# Minibinder designs against TFB5

The target was general transcription and DNA repair factor IIH subunit TFB5, from unclassified Rotaria.

Target sequence: MVNVVKGSLIKCDPAVKQYLVYLDETLAFGEKFILHNLDEQHLFVQTSAVPMIKEKLQEQIDKISYDSAQTK

Starting binder sequence: SSRRERIEALGKEYIKRFRELAERAREELGPEDMEEVESIVLYGEGIIEEVIEFAERGGEGSEEELDEAEANVEAIYLFIKRLEKLLNA

Computed backbone of the complex, before any changes:
């Protein structure tokens, strides 16, 4: 089996998608990872990027929860 | 069973449609679109290989295996939609 690069489908709301596009444009992971922008809620990305995407999204979720607790 | 049968049926239909559209795209679209078309074909055929392997394995898959197969079939569908948009433009 010969597979150099694999892709994975990501479904996300438009705000999350815009954030991922920002990460791709700024080379936050050191290289481009978005292979195709399919529609408002879907990106096709390098499979190797999926763990890093999940980590960055979790960081944003944690940041929002912390900020909400402090501004109460 | 029912979920597996649905995944396999949609996969078969989408594989056929994808390959028809890929052939049209190579014949009808110009050089300005061809980098995108070739990338779609490359990754689409990779996903198709996984869908075919899923169907050939048979038997009852785990929930995770079924989730992955559904995502692969959905990816083929979305590539179909992208190819249709390019051809319709």
């Amino acid at each position: 089996m010969v597979n150099v690069v694999k892709g994975s489908l990501i479904k996300c709301d438009p705000a999350v998608k815009q954030y991922l596009v920002y990460l791709d444009e700024t080379l936050a992971f050191g290289e481009k990872f978005i292979l195709h922008n399919l529609d408002e809620q879907h990106l096709f990305v390098q499979t190797s990027a999926v763990p890093m995407i999940k980590e960055k999204l979790q960081e944003q979720i944690d940041k929002i929860s912390y900020d909400s607790a402090q501004t109460k | 069973s029912s979920r597996r049968e649905r995944i396999e049926a949609l996969g078969k239909e989408y594989i056929k449609r994808f390959r028809e559209l890929a052939e049209r795209a190579r014949e009808e679209l110009g050089p300005e679109d061809m980098e995108e078309v070739e990338s779609i074909v490359l990754y689409g055929e990779g996903i198709i290989e996984e869908v075919i392997e899923f169907a050939e394995r048979g038997g009852e898959g785990s929930e995770e295996e079924l989730d992955e197969a559904e995502a692969n079939v959905e990816a083929i569908y979305l590539f179909i939609k992208r190819l249709e948009k390019l051809l319709n433009a």

All structures and outcomes described here were computed predictions, not experimental measurements.

## Design 1

Predicted binding by the tyrosine 43 to serine variant surpassed that of the starting design. On binder helix 2, Tyr43 had rested against target Val5, Lys6, Leu35 and Phe44. Ser43 kept Phe44 and both touched and hydrogen-bonded to target His36, while binder Ser39 lost its bond to that histidine. Binder Ala75 also reached Phe44, suggesting that removing the bulky ring let the helices settle closer to the target's strands. The mutation was carried forward.

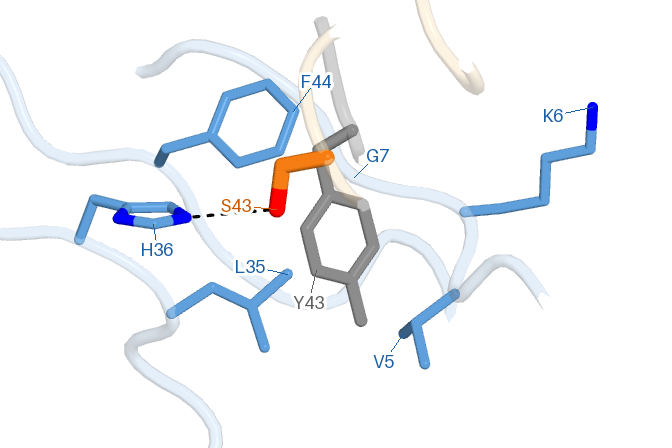
Tyrosine 43 to serine, with the old side chain in gray, the new one in orange, and target Val5, Lys6, Gly7, Leu35, His36 and Phe44 in blue. These views use one predicted model apiece and draw its polar contacts as dashes; the text goes by what most predictions agree on, which may be fewer bonds.

## Design 2

The next mutation, arginine 57 to lysine, did not appreciably change predicted binding. This helix 2 position kept its positive charge and made no lasting contact with the target in either form. Design 1 remained the best design so far.

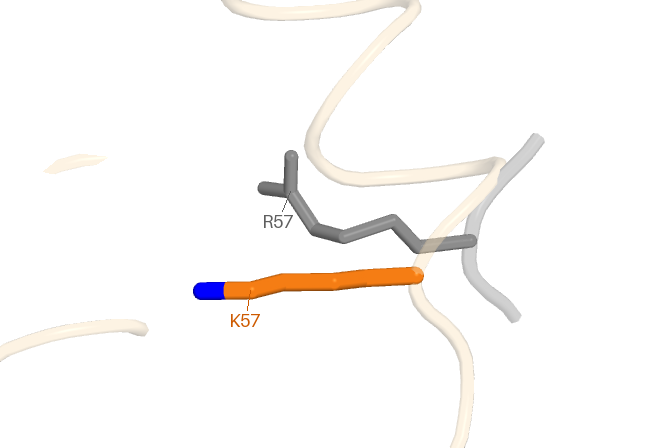
Arginine 57 to lysine, with no target residue near enough to draw.

## Design 3

The variant combining serine 39 to alanine and isoleucine 47 to leucine was a better predicted binder than the best design so far. On helix 2, Ser39 had only grazed target His36, whereas Ala39 made a backbone hydrogen bond to it. Leu47 lay against target Phe44 as isoleucine had, and binder Glu74 lost its hydrogen bond to target His42. Both new residues favor helices and may have steadied this segment, but their effects could not be separated. Both were kept.

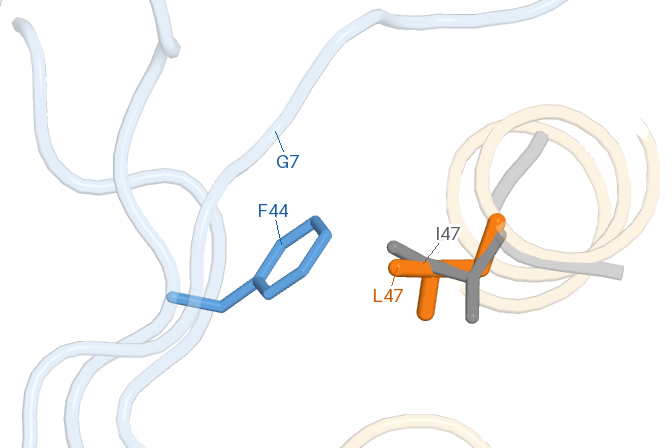
Isoleucine 47 to leucine, beside target Gly7 and Phe44.

## Design 4

With isoleucine 40 to serine and phenylalanine 79 to tryptophan, the binder was predicted to engage the target far less strongly than the best design so far. Ile40 on helix 2 had brushed target His36, and Phe79 on helix 3 had covered target His36, Leu38 and Phe44. The variant could not be placed reliably on the target. An oversized ring or the loss of a hydrophobic side chain might have been responsible. Neither mutation was kept.

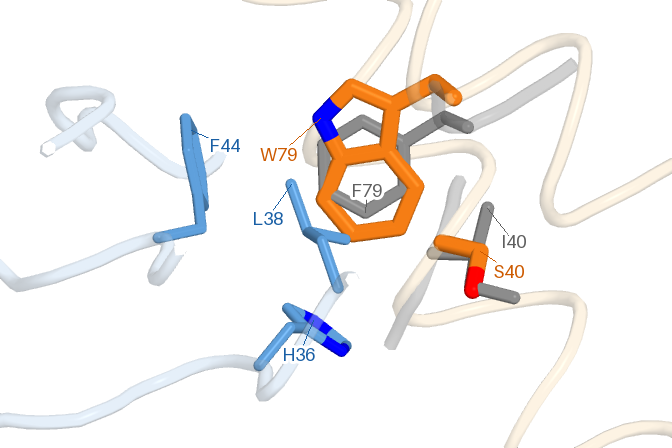
Phenylalanine 79 to tryptophan and isoleucine 40 to serine, with target His36, Leu38 and Phe44.

## Design 5

Introduced together, glutamate 45 to phenylalanine and glutamate 74 to tyrosine produced no net change in predicted binding. On helix 2, Phe45 lost the faint contact that glutamate had made with target Val4. On helix 3, Glu74 had leaned on target Leu9, while Tyr74 only skimmed Leu9 and His42. Neither ring appeared to find much surface to bury, and design 3 stayed in place.

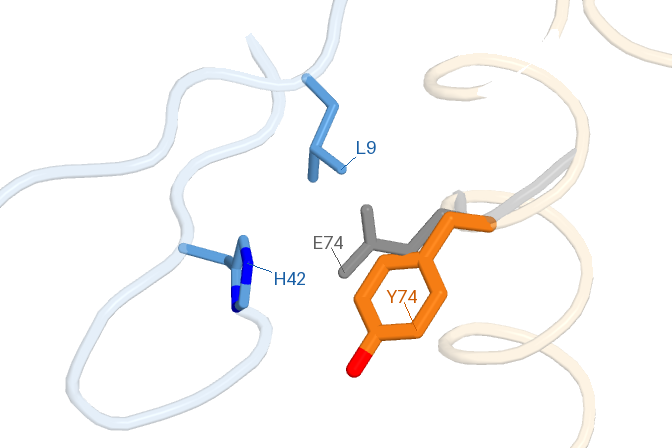
Glutamate 74 to tyrosine, near target Leu9 and His42.

## Design 6

Modelled binding after glutamate 45 to lysine and glutamate 74 to tyrosine was on par with that of the best design so far. Binder Lys45 and Glu49 both settled against target Val4, which Glu45 had only grazed. Position 74 traded target Leu9 for His42. The added packing brought no evident benefit, and both mutations were dropped.

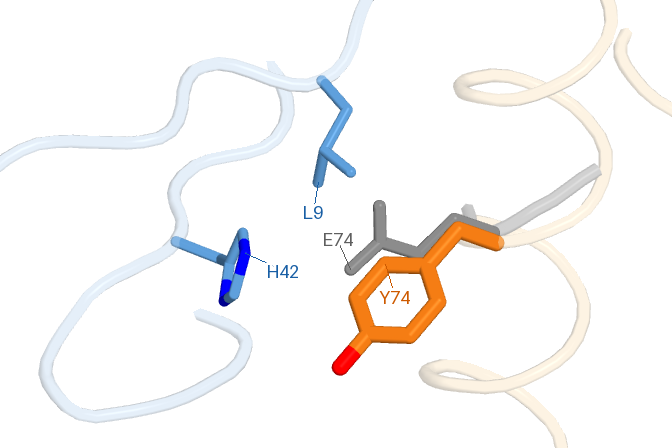
Glutamate 74 to tyrosine, shown with target Leu9 and His42.

## Design 7

Predicted binding by the variant with leucine 42 to alanine and phenylalanine 79 to leucine surpassed that of the best design so far. On helix 2, Ala42 preserved leucine's contacts with target Asn3 and Val5, including a hydrogen bond between its backbone and that of Val5, which needs no large side chain. Leu79 kept target His36 but gave up Leu38 and Phe44. Binder Glu74 regained its bond to target His42, while binder Ala39 lost its bond to His36. Smaller side chains may have eased the fit, although this design alone could not show which mattered. Both mutations were carried forward.

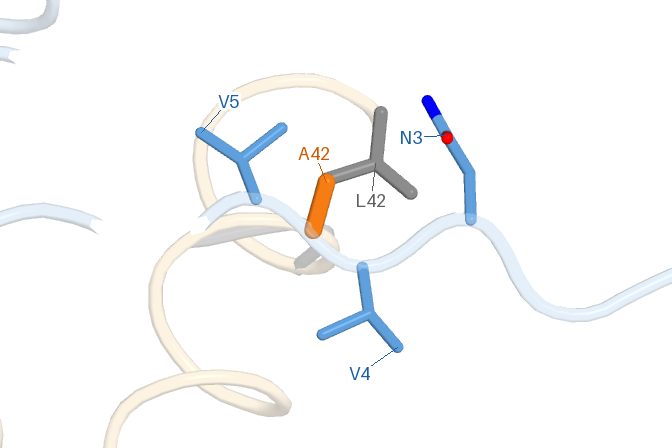
Leucine 42 to alanine, beside target Asn3, Val4 and Val5.

## Design 8

Next came leucine 47 to alanine with tyrosine 77 to arginine, which left predicted binding about the same. Ala47 no longer reached target Phe44, and position 77 on helix 3 had no persistent target contact before or after. Binder Ala39 regained its backbone bond to target His36 and binder Leu79 met target Leu38, while binder Glu74 lost its bond to target His42 and binder Ala75 left target Leu9. These shifts may have balanced out. Design 7 remained the best design so far.

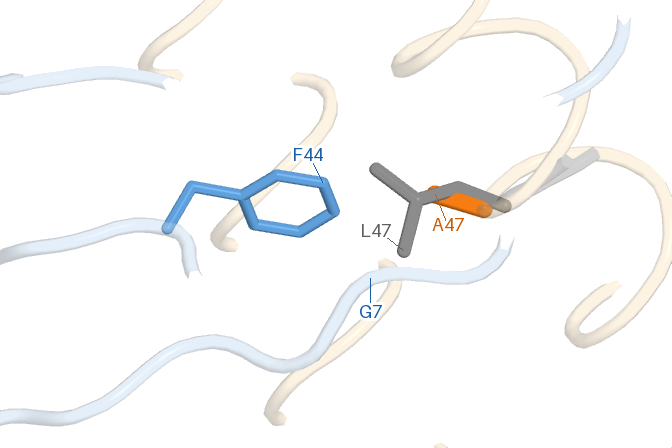
Leucine 47 to alanine, with target Gly7 and Phe44.

## Design 9

The leucine 78 to glutamine variant was a much worse predicted binder than the best design so far. From helix 3, Leu78 had nestled among target Leu9, Leu38 and His42. Gln78 lost Leu38, which binder Arg82 picked up, and binder Glu74 lost its bond to His42. A polar amide was probably a poor match for this largely hydrophobic patch of strands. The mutation was discarded.

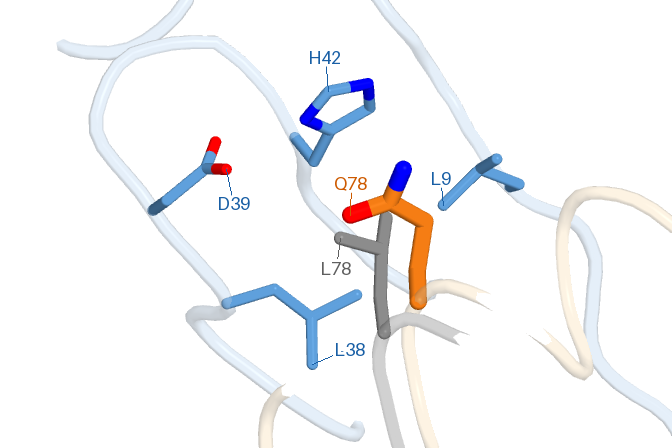
Leucine 78 to glutamine, among target Leu9, Leu38, Asp39 and His42.

## Design 10

With arginine 3 to proline and leucine 79 to phenylalanine, the binder was predicted to engage the target about as strongly as the best design so far. Position 3 on helix 1 made no stable target contact either way. Restoring Phe79 added target Leu38 and Phe44 to its His36 contact, and binder Ala39 recovered its backbone bond to His36. Since this reversal made little difference, the gain in design 7 probably owed more to Ala42. Neither mutation was adopted.

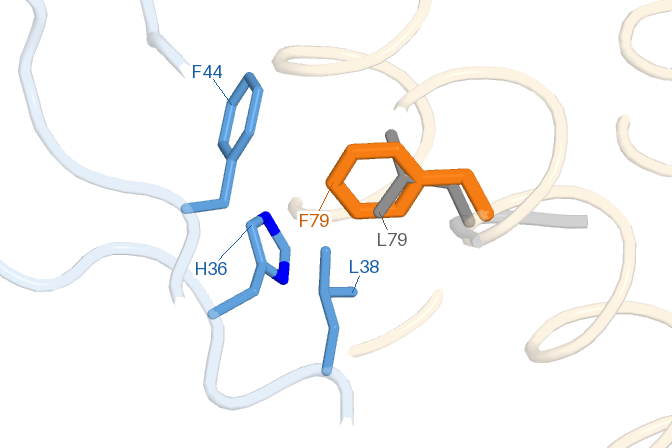
Leucine 79 to phenylalanine, with target His36, Leu38 and Phe44.

## Design 11

Introduced into the best design so far, glutamate 74 to threonine and alanine 75 to leucine produced a large loss in predicted binding. Glu74 had touched target Leu9 and bonded to His42, while its helix 3 neighbor Ala75 had sat against target Leu9 and Phe44. No dependable binding arrangement emerged for the variant. Crowding at position 75 was plausible, but the pair did not isolate it. Both mutations were dropped.

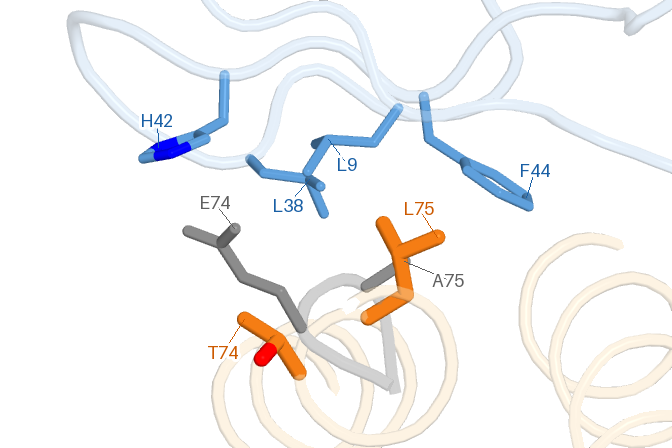
Alanine 75 to leucine and glutamate 74 to threonine, with target Leu9, Leu38, His42 and Phe44.

## Design 12

Computed binding after alanine 75 to valine and leucine 78 to tryptophan was far worse than that of the best design so far. Val75 still met target Leu9 and Phe44. Trp78 held target Leu38 and His42 but lost Leu9, and binder Glu74 lost its bond to His42. Both replacements were hydrophobic, so excess bulk seemed the likely problem, at either position or both. Neither was kept.

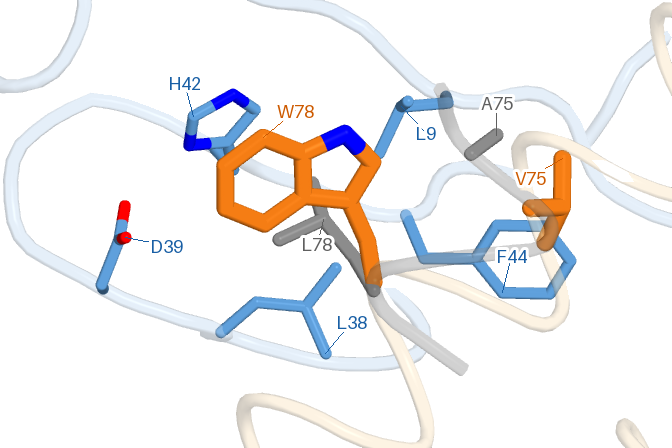
Leucine 78 to tryptophan and alanine 75 to valine, with target Leu9, Leu38, Asp39, His42 and Phe44.

## Design 13

Predicted binding by the alanine 75 to leucine variant trailed far behind that of the best design so far. Alanine's methyl group had fitted against target Leu9 and Phe44, but with leucine the binder had no trustworthy placement. The space there was probably too tight for a larger side chain. This mutation alone was enough to account for a loss like that in design 11, and it was discarded.

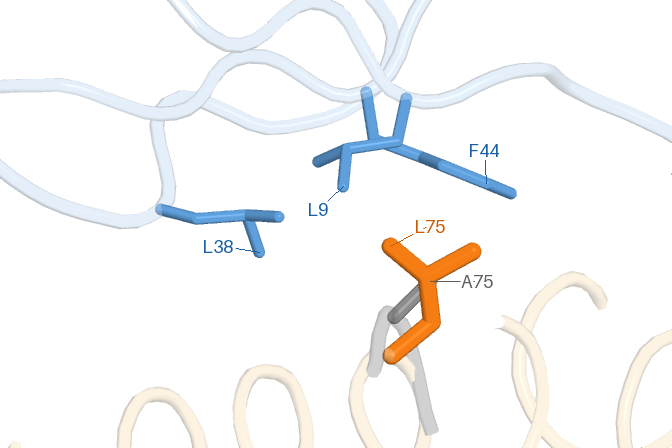
Alanine 75 to leucine, facing target Leu9, Leu38 and Phe44.

## Design 14

The mutation glutamate 50 to aspartate made little difference to predicted binding. Both acids formed a salt bridge from helix 2 to target Lys6, whose flexible side chain presumably accommodated the shorter partner. Glu50 was retained.

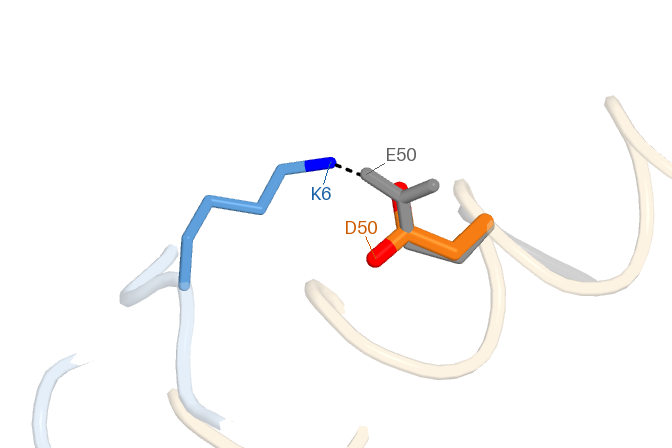
Glutamate 50 to aspartate, beside target Lys6.

## Design 15

The variant combining glutamate 74 to aspartate and leucine 79 to serine was a much poorer predicted binder than the best design so far. Asp74 hardly reached target Leu9 and made no bond to His42, Ser79 lost target His36, and binder Leu78 slipped off Leu9. Binder Arg82 gained a hydrogen bond to His36 and contact with target Leu38, apparently too little to replace the lost packing along helix 3. Neither mutation could be blamed alone, and neither was kept.

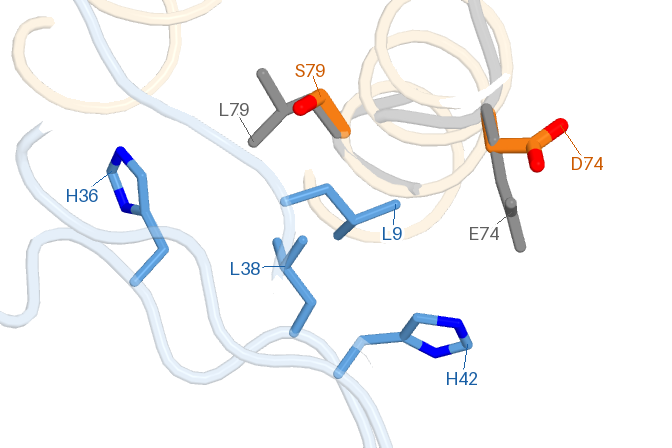
Glutamate 74 to aspartate and leucine 79 to serine, with target Leu9, His36, Leu38 and His42.

## Design 16

With glutamate 74 to aspartate and alanine 75 to leucine, the binder was expected to engage the target far less strongly than the best design so far. The original pair had contacted target Leu9, His42 and Phe44, but the variant's position was too uncertain to assign contacts. Leu75 had already caused a large loss alone, so this revealed little about Asp74. Both mutations were dropped.

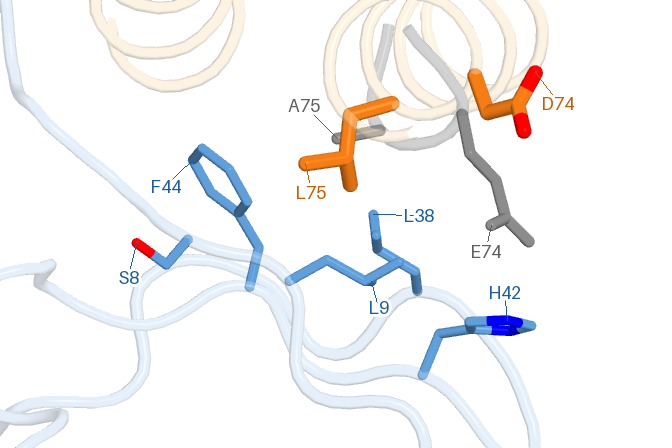
Alanine 75 to leucine and glutamate 74 to aspartate, with target Ser8, Leu9, Leu38, His42 and Phe44.

## Design 17

Introduced together, glutamate 23 to alanine and glutamate 50 to aspartate produced no net change in modelled binding. Position 23 on helix 1 formed no lasting target contact in either form, and Asp50 preserved the salt bridge to target Lys6, as in design 14. Neither mutation was carried forward.

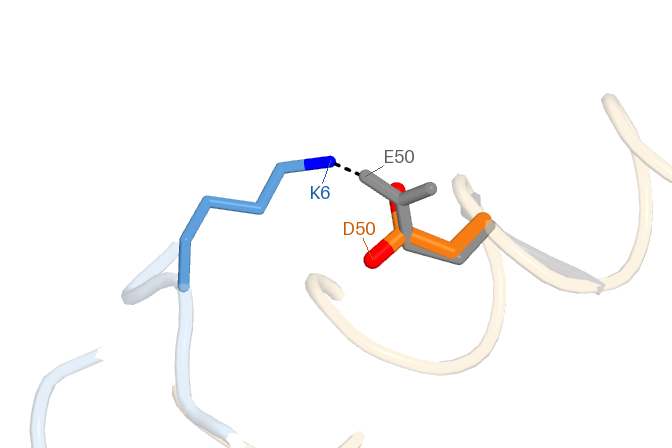
Glutamate 50 to aspartate, shown with target Lys6.

## Design 18

Predicted binding after isoleucine 40 to leucine and leucine 78 to threonine was far worse than that of the best design so far. Leu40 touched target His36 as isoleucine had, while Thr78 kept target Leu38 and His42 but lost Leu9. Binder Leu79 shifted from His36 to Leu38, and binder Glu74 lost its bond to His42. Given design 9, the short, polar Thr78 was the likelier cause, though it was not tested alone. Both mutations were discarded.

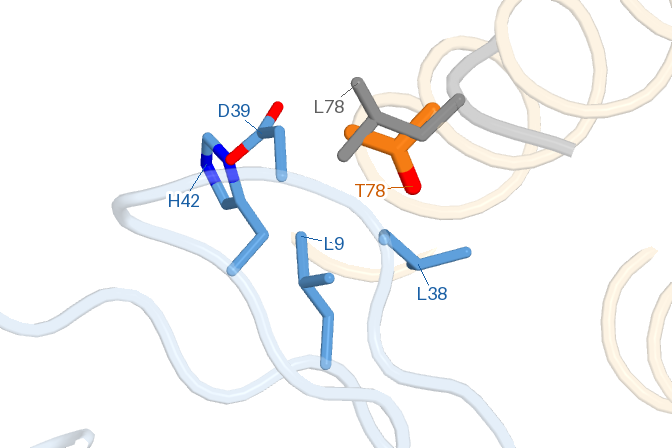
Leucine 78 to threonine, among target Leu9, Leu38, Asp39 and His42.

## Final design and what the target favored

Design 7 was the best overall, with far better predicted binding than the start. It carried serine 39 to alanine, leucine 42 to alanine, tyrosine 43 to serine, isoleucine 47 to leucine and phenylalanine 79 to leucine, and its interface was modelled with confidence.

Final binder sequence: SSRRERIEALGKEYIKRFRELAERAREELGPEDMEEVEAIVASGEGLIEEVIEFAERGGEGSEEELDEAEANVEAIYLLIKRLEKLLNA

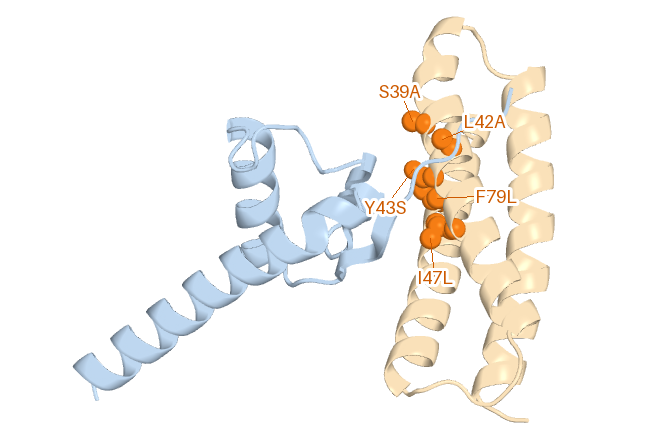
The final complex, with the target in pale blue, the binder in pale orange and side chains that differ from the start as orange spheres.

On binder helix 3, the predictions favored a closely sized hydrophobic fit: a small Ala75 against target Leu9 and Phe44, and Leu78 across target Leu9, Leu38 and His42. Position 79 accepted leucine or phenylalanine beside target His36. Binder Glu74 bonded to His42, although that bond could be lost without a net penalty.

On helix 2, they favored small residues: Ser43 for its hydrogen bond to target His36, and probably Ala42 against the target loop at Asn3 and Val5. Binder Ile40 and Leu47 added packing on target His36 and Phe44 respectively, though the latter contact appeared dispensable. Either acid at position 50 paired with target Lys6.

The predictions argued most directly against leucine at position 75 and glutamine at 78. Paired mutations also cautioned, less conclusively, against valine at 75, tryptophan or threonine at 78, and tryptophan or serine at 79.